Minibinder design against a Bacteroidota/Chlorobiota response regulator

The target is a response regulator from the Bacteroidota/Chlorobiota group, possibly a single domain of the full protein. The site combines helices and loops, with aromatic and methionine side chains bordered by charged ones.

Target sequence: MNYEKKILLVDDDIDILEQNRILFESEGFEVAIAETSNDGYEKFLEFKPACAVIDLMMEEYDSGFVLAHKIKKHPMGKKIPVYIVTAVASQTGMQFESMTPEEQEWINADDVLNKPVVLEEIISRISDFYEKQTS

Starting binder, a 91-residue minibinder: SREERLRKIGEELVERVEKKLKERGGITKDELDEILDKVRYNLRKSRSLFFKYYSRIIKLVKEYVDDEEFIEDVELKLVRDAAKVFFESLQ

Modelled complex:
């Protein structure tokens, strides 16, 4: 285990937050939650998570992208995986896999995933991230 | 073709930024935002061209402007404008 099991969940849907909190807590994670981008950034600074999972569309259409950008500009945030999750591709048929490397470069996240959150997928991605950091 | 017309628009907008930088040694935030808004408006239906020309403009500005706060504001504007392009394409 190359990381503390501390995860930040940011989503404006409290039911989703509570469902995901229960899932991650059952796997031994300490979980912090936030319902807005601004609260999410404050929690990031205070809680110092080992991972952040951020809903794309919250109080504004761009809230998830802005929060991911802010986290990744912070020295602590550069060292942790940040994932954006969204229902947008599923609802409209837009495919995140079809984004070019140039398009993906402006996204300051380690990946963009479709909702619903799959616990094992997130845990596997976190482990892969921290394994790549060891020389 | 439509793609050729869009490329001409992108090139013209890059040239406007380059001209201001070379002739005046800089560009104001308001002038740059106006040009970047035109990149988004005119190229919103071609994400590849949008990112191509937006990125060229940011790179060009970074060659002349050394103000970190100015550059961070420009990079945040890219994030917001890219999000607009994504969500406008969903409608």
């Amino acid at each position: 285990m190359n990381y503390e099991k501390k995860i930040l969940l940011v989503d404006d849907d409290i039911d989703i937050l509570e469902q995901n909190r229960i899932l991650f807590e059952s796997e031994g994670f300490e979980v912090a939650i936030a319902e807005t981008s601004n609260d999410g950034y404050e929690k990031f600074l205070e809680f110092k998570p080992a991972c952040a999972v951020i809903d794309l569309m919250m109080e504004e259409y761009d809230s998830g992208f802005v929060l991911a950008h802010k986290i990744k500009k912070h020295p602590m945030g550069k060292k942790i995986p940040v994932y954006i999750v969204t229902a947008v591709a599923s609802q409209t048929g837009m495919q995140f896999e079809s984004m070019t490397p140039e398009e993906q470069e402006w996204i300051n996240a380690d990946d963009v995933l479709n909702k619903p959150v799959v616990l094992e997928e997130i845990i596997s991605r976190i482990s892969d991230f921290y394994e790549k950091q060891t020389s | 073709s439509r793609e050729e017309r869009l490329r001409k628009i992108g090139e013209e907008l890059v040239e406007r930024v380059e001209k201001k930088l070379k002739e005046r040694g800089g560009i104001t935030k308001d002038e740059l935002d106006e040009i970047l808004d035109k990149v988004r408006y005119n190229l919103r239906k071609s994400r590849s061209l949008f990112f191509k020309y937006y990125s060229r403009i940011i790179k060009l500005v970074k060659e002349y402007v050394d103000d970190e706060e100015f550059i961070e504001d420009v990079e945040l504007k890219l994030v917001r404008d890219a999000a607009k392009v994504f969500f406008e394409s969903l409608q």

All structures and outcomes here come from computation, and no affinity has been measured.

The binder engages mainly through helix 4, whose nonpolar side chains meet target Tyr61, Phe65, Val66, Met94 and Trp106, among others. Binder Glu72 and Glu75 form salt bridges with target Lys73, and binder Arg80 with target Asp62. From helix 3, Arg47 pairs with target Glu103, while Phe51 touches Glu103 and Trp106. Each trial mutates the current lead, initially the starting binder, and is compared with it.

Trial 1 combines E72R and A83L. The predicted verdict is greatly reduced binding. Binder Glu72 normally hydrogen-bonds to target His69 and pairs with Lys73, while Ala83 rests against target Phe65. The variant cannot be placed reliably on the target. A positive charge facing Lys73 and extra bulk against Phe65 are both plausible causes.

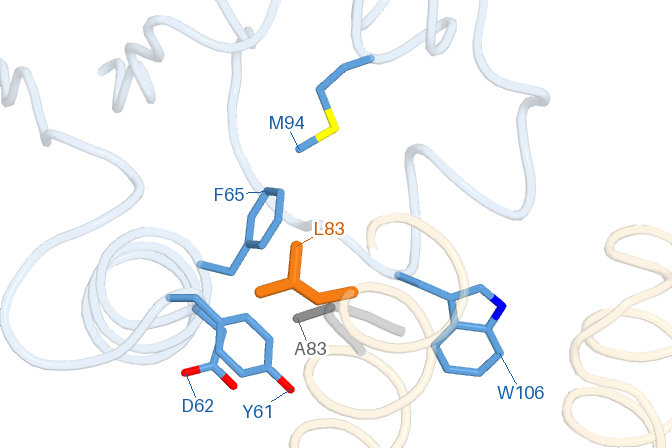
A83L with target Tyr61, Asp62, Phe65 and Trp106, showing the old side chain in gray, the new one in orange and target residues in blue. Here and below, any dashes link polar atoms that lie close in one sampled model; the text counts only contacts that most of the models share.

When trial 2 introduces A83L alone, predicted binding declines. Leucine reaches beyond target Phe65 to Tyr61, Asp62 and Trp106, but binder Leu76 and Val79 lose target Val66, and Glu72 loses its hydrogen bond. The larger side chain seems to shift the helix. The milder decline suggests that E72R added to the damage in trial 1.

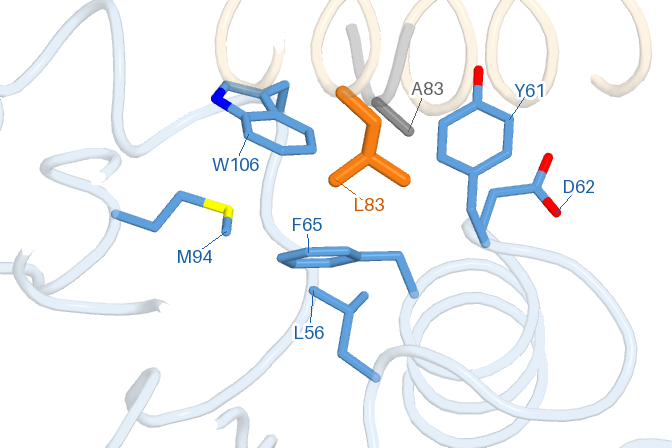
A83L with target Tyr61, Asp62, Phe65 and Trp106.

The V79I and F86R variant of trial 3 is predicted to bind far less tightly than the current lead. Binder Val79 sits against target Phe65, Val66 and His69, and Phe86 against Met94, Met99 and Trp106. No dependable complex emerges after the change. Burying arginine among nonpolar groups could be costly, though this pair cannot isolate that effect.

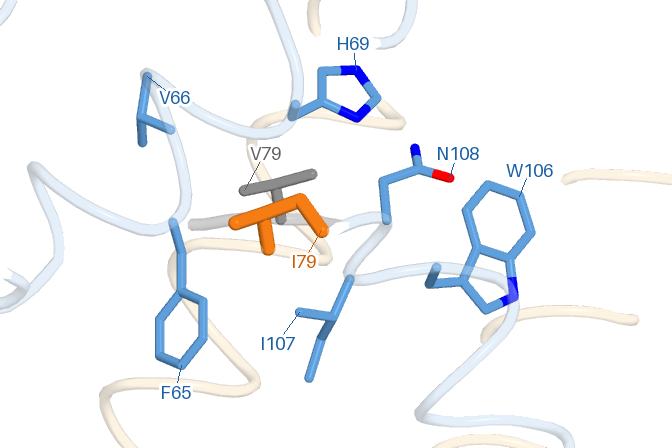
V79I with target Phe65, Val66, His69 and Trp106.

Relative to the current lead, V79W in trial 4 is predicted to bind much worse. The model finds no convincing arrangement of the two proteins. The space that valine fills between target Phe65, Val66 and His69 is likely too small for an indole ring.

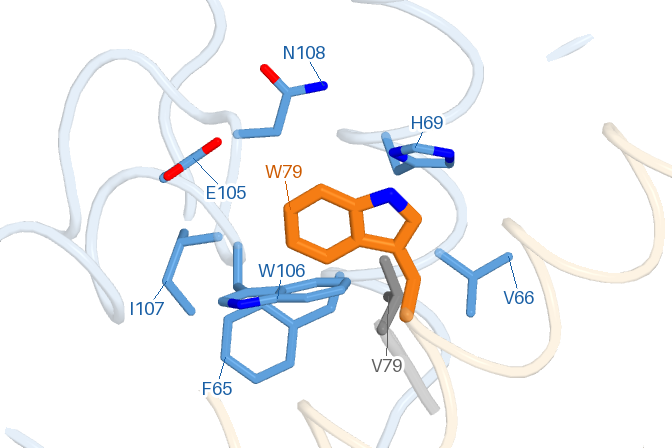
V79W with target Phe65, Val66, His69 and Trp106.

Should the binder carry R47K and E75Q, as in trial 5, its affinity is expected to fall. Lys47 only grazes target Glu103, where arginine made a salt bridge. Gln75 gives up the bridge to target Lys73 and just brushes His69. Either lost pairing could contribute.

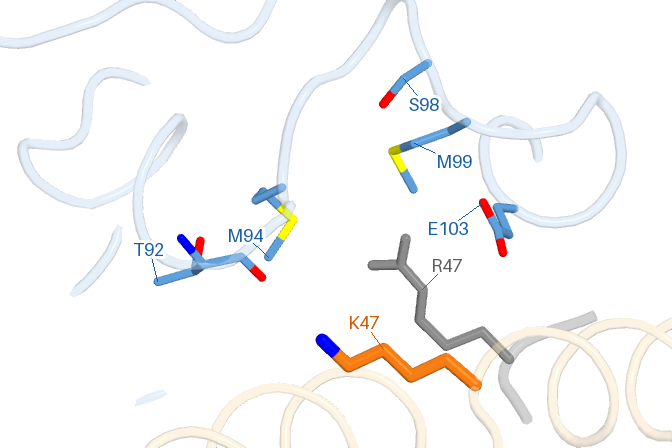
R47K with target Met94, Met99 and Glu103.

For R47Q with L90M in trial 6, the computed verdict is essentially unchanged binding. Gln47 also lacks the bridge to target Glu103. Met90 trades target Thr92 and Met94 for Gln91, and binder Phe51 picks up Met99. Either the bridge is dispensable or the new contacts offset its loss.

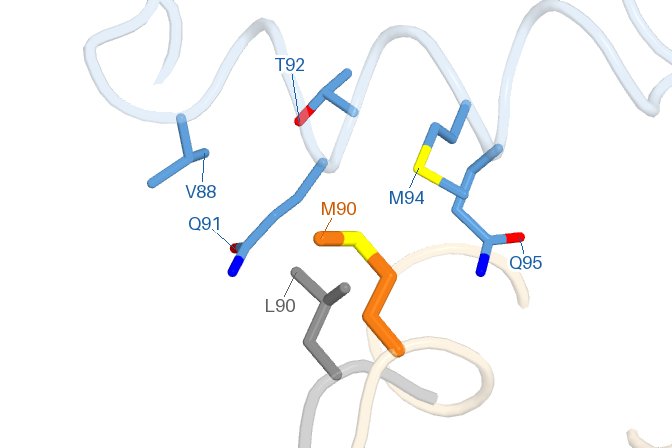
L90M with target Gln91, Thr92 and Met94.

When trial 7 introduces A82L, modelled binding declines. Binder Ala82 lies against target Trp106, whereas leucine contacts Ile107 instead. Binder Phe86 also loses Trp106, and Phe87 loses target Phe65, suggesting that bulk here unsettles the neighbouring aromatic contacts.

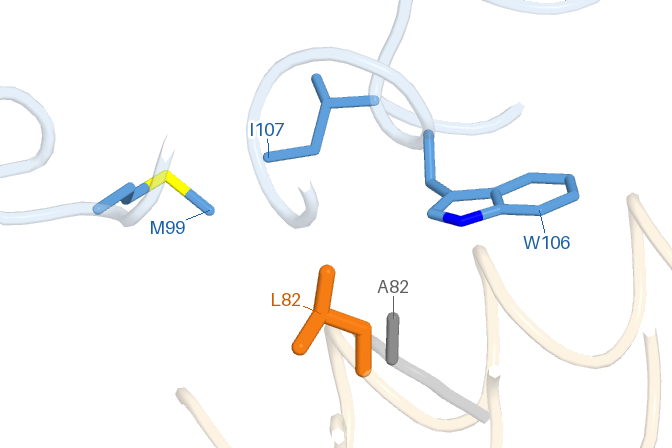
A82L with target Met99, Trp106 and Ile107.

The A82M variant of trial 8 is predicted to bind less tightly than the current lead. Flexible methionine keeps the contact with target Trp106, yet binder Phe86 again loses that ring. Even an unbranched side chain appears to crowd this spot.

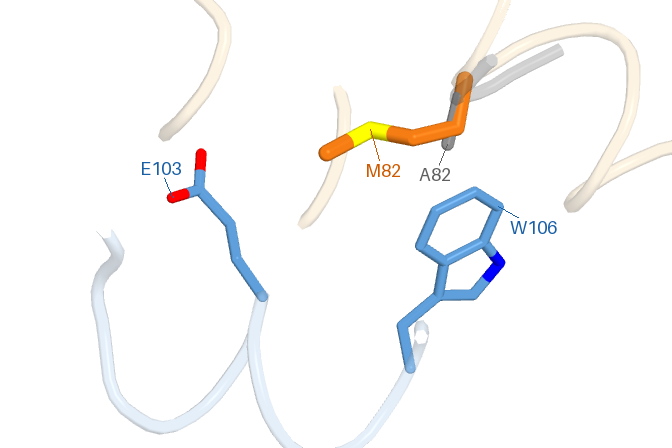
A82M with target Glu103 and Trp106.

Relative to the current lead, F87L in trial 9 is expected to bind about the same. Binder Phe87 spans target Leu56, Met57, Tyr61 and Phe65, while leucine retains only Tyr61. The full reach of the ring appears unnecessary.

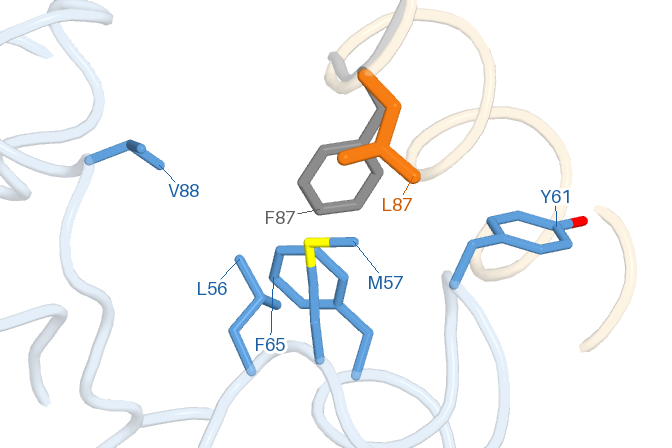
F87L with target Leu56, Met57, Tyr61 and Phe65.

Should the binder carry A82I, as in trial 10, its predicted affinity will fall. Isoleucine makes only glancing contact with target Trp106 and Ile107, and binder Phe51 and Phe86 both lose Trp106. Every enlargement of Ala82 so far separates Phe86 from that tryptophan, which points to a shortage of room.

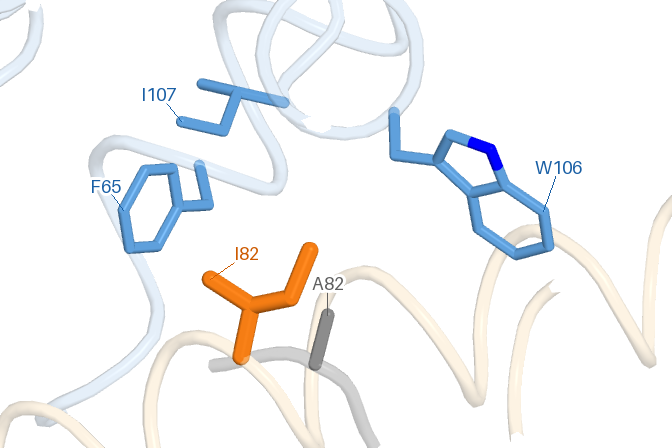
A82I with target Phe65, Trp106 and Ile107.

The predicted verdict on E72Q with F87M in trial 11 is little change in binding. Gln72 lets go of target His69 and Lys73, while Met87 keeps Met57 and Tyr61 from the phenylalanine's partners. Neutralizing position 72 is tolerated in this pair, and position 87 again accepts a nonaromatic hydrophobe.

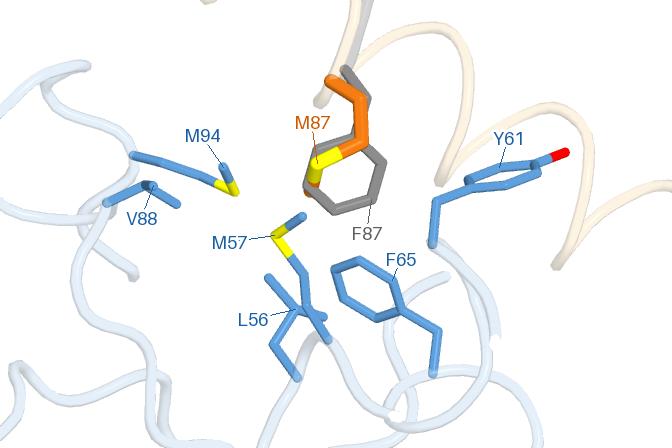
F87M with target Leu56, Met57, Tyr61 and Phe65.

When trial 12 introduces E75Q alone, computed binding holds steady. The salt bridge to target Lys73 gives way to a faint contact with His69, perhaps cheaply because binder Glu72 remains available to the lysine. This implicates R47K, alone or in combination, in the decline in trial 5. Since R47Q was tolerated alongside L90M, losing the Glu103 bridge may not be the whole explanation.

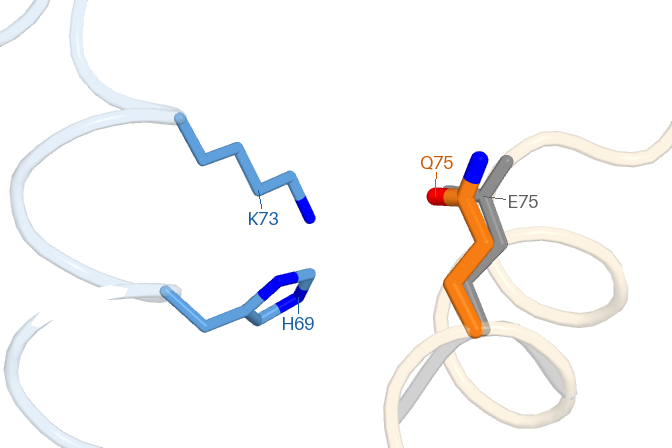
E75Q with target His69 and Lys73.

The L78Y variant of trial 13 is predicted to bind more tightly than the current lead. Binder Leu78 has no persistent partner in the starting complex, although it meets target Trp106 in several variants. Tyrosine settles against that tryptophan, and its broad, flat ring probably covers the indole better. L78Y is carried forward.

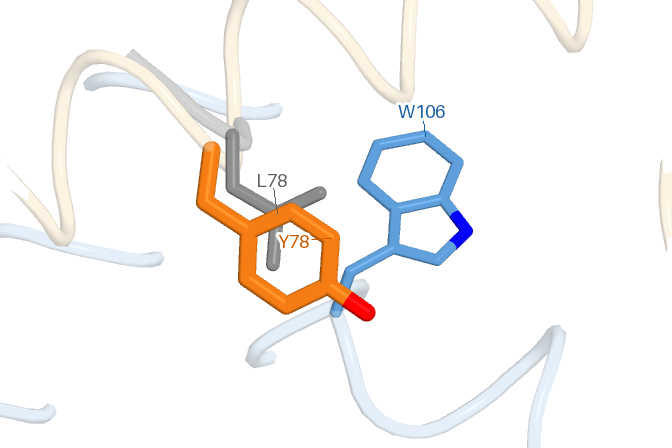
L78Y with target Trp106.

Relative to the current lead, R40L with F87L in trial 14 is predicted to bind better. Position 40, on binder helix 2, makes no lasting target contact as either residue. Leu87 drops target Leu56 but keeps Met57, Tyr61 and Phe65. Binder Phe86 exchanges target Phe96 for Phe65, and Ala83 exchanges Trp106 for Asp62. F87L alone was neutral on the starting binder, so the gain could involve R40L or the presence of Tyr78; the contacts do not settle it. Both mutations are kept.

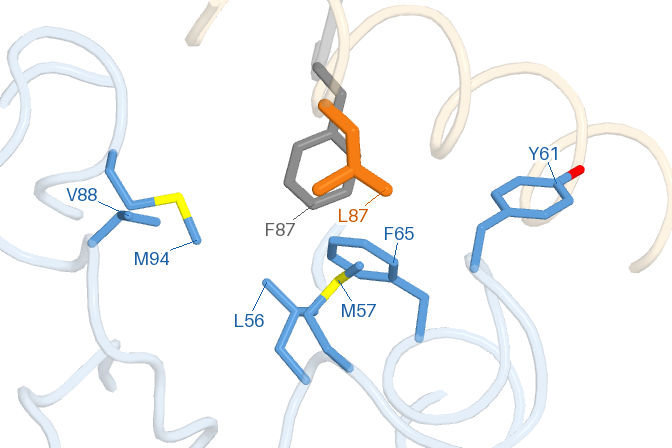
F87L with target Leu56, Met57, Tyr61 and Phe65.

Should the binder carry A82G, as in trial 15, its affinity is expected to rise. Glycine makes less contact with target Trp106 than alanine does, but binder Tyr78 gains a backbone hydrogen bond with that residue and Ala83 regains contact with it. Glycine usually costs helix stability, yet removing the methyl group seems to let the tryptophan nestle closer. This fits the declines with larger residues here. A82G joins the current lead.

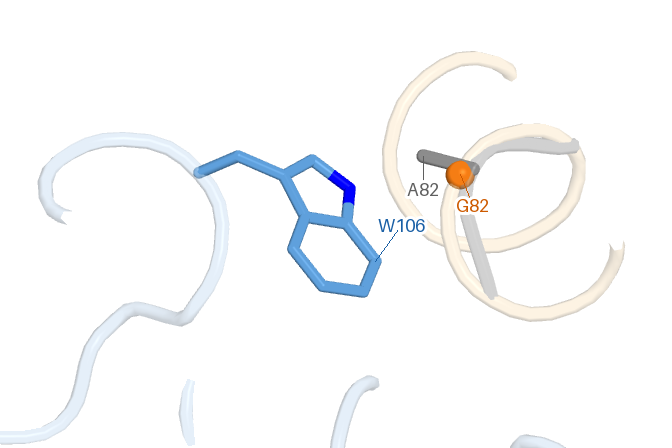
A82G with target Trp106.

The computed verdict on S55R with A83L in trial 16 is sharply reduced binding. On helix 3, Ser55 only skims target Glu102, whereas arginine contacts it and forms a salt bridge with Glu105. Binder Lys59, however, loses its own bridge to Glu105. Leu83 has the same partners as alanine, while binder Phe86 loses target Phe65 and Leu87 loses Tyr61. Crowding at position 83 would match trial 2, though S55R may share the blame.

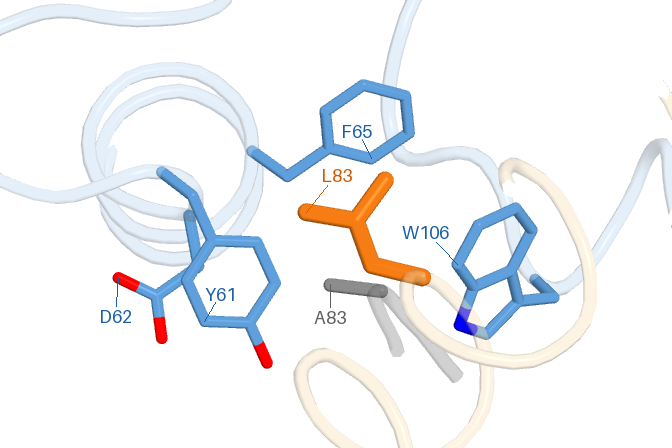
A83L with target Tyr61, Asp62, Phe65 and Trp106.

When trial 17 introduces V79I, predicted binding holds steady. Isoleucine keeps target Phe65, Val66 and His69 and adds Trp106, which binder Ala83 loses. An extra carbon evidently fits without benefit, so valine stays. F86R becomes the likelier cause of the result in trial 3, although the lead has since changed.

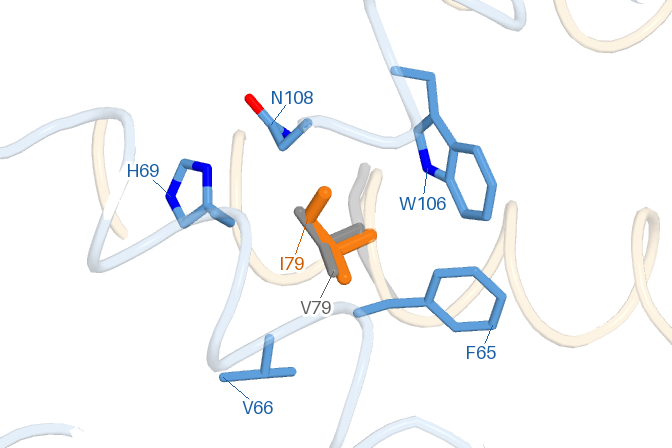
V79I with target Phe65, Val66, His69 and Trp106.

The L76N and R80K variant of trial 18 is predicted to bind less tightly than the current lead. Polar Asn76 abandons the hydrophobic contact with target Val66. Lys80 preserves the salt bridge to target Asp62 and the backbone hydrogen bond with Tyr61, but lacks arginine's close fit against Asp62. Binder Glu72 loses target His69 and Lys73, and Glu75 loses His69. This end of the helix seems to loosen, and either mutation could be responsible.

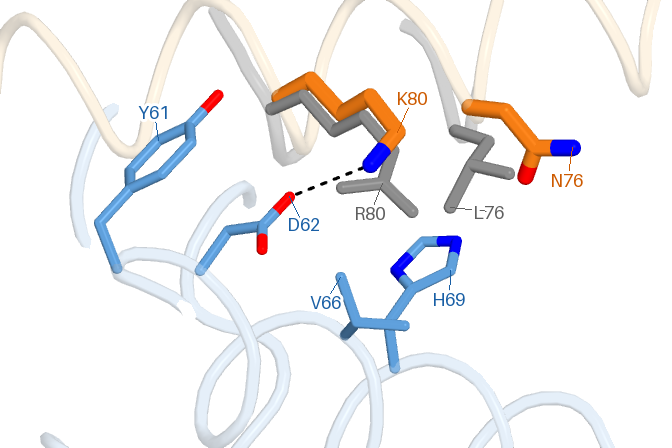
R80K and L76N with target Tyr61, Asp62, Val66 and His69.

Relative to the current lead, V79Y in trial 19 is expected to bind worse. Tyrosine keeps valine's partners, reaches target Trp106, and hydrogen-bonds to His69 and the Trp106 backbone. Meanwhile binder Glu72 loses target His69 and Lys73, and Glu75 loses His69. As with tryptophan, the ring is probably too bulky, gaining its contacts at the expense of its neighbours.

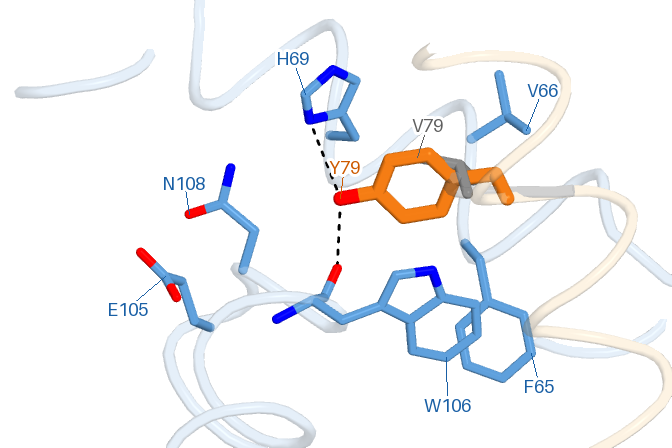
V79Y with target Phe65, Val66, His69 and Trp106.

The best design overall is the lead from trial 15, carrying R40L, L78Y, A82G and F87L. It is predicted to bind far better than the starting binder, with a confidently modelled interface.

Final sequence: SREERLRKIGEELVERVEKKLKERGGITKDELDEILDKVLYNLRKSRSLFFKYYSRIIKLVKEYVDDEEFIEDVELKYVRDGAKVFLESLQ

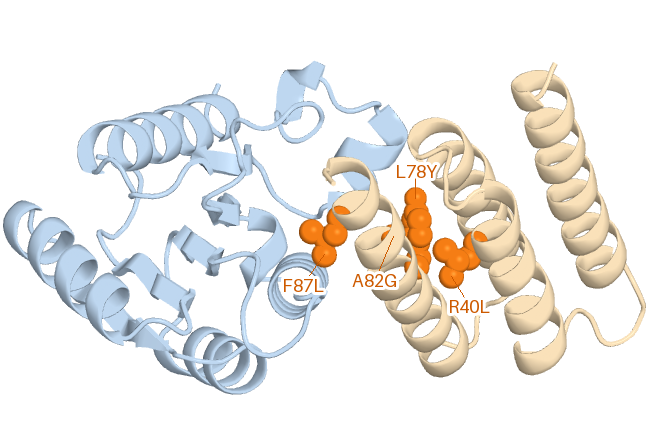
The final complex, with the target in pale blue, the binder in pale orange and side chains that differ from the start as orange spheres.

For this target, the predictions favor a binder whose helix 4 fits closely against target Phe65 and Trp106. That means tyrosine at binder position 78, valine or isoleucine at 79, glycine at 82 and alanine at 83. Phe86 is worth retaining against target Phe65, Met94, Met99 and Trp106. Position 87 accepts several hydrophobes, with leucine in the best design, and the contribution of Leu40 remains unresolved.

Around this core, the predictions favor keeping binder Leu76 against target Val66 and Arg80 against Asp62, though these were only changed together. Binder Arg47, Lys59, Glu72 and Glu75 complement the target's charges, but glutamine is tolerated at 75, and in paired mutations at 47 and 72. The changes to avoid are aromatic rings at 79 and bulky side chains at 82 or 83, and probably arginine at 72 or 86 and lysine at 47. An added contact is of doubtful value when it displaces its neighbours.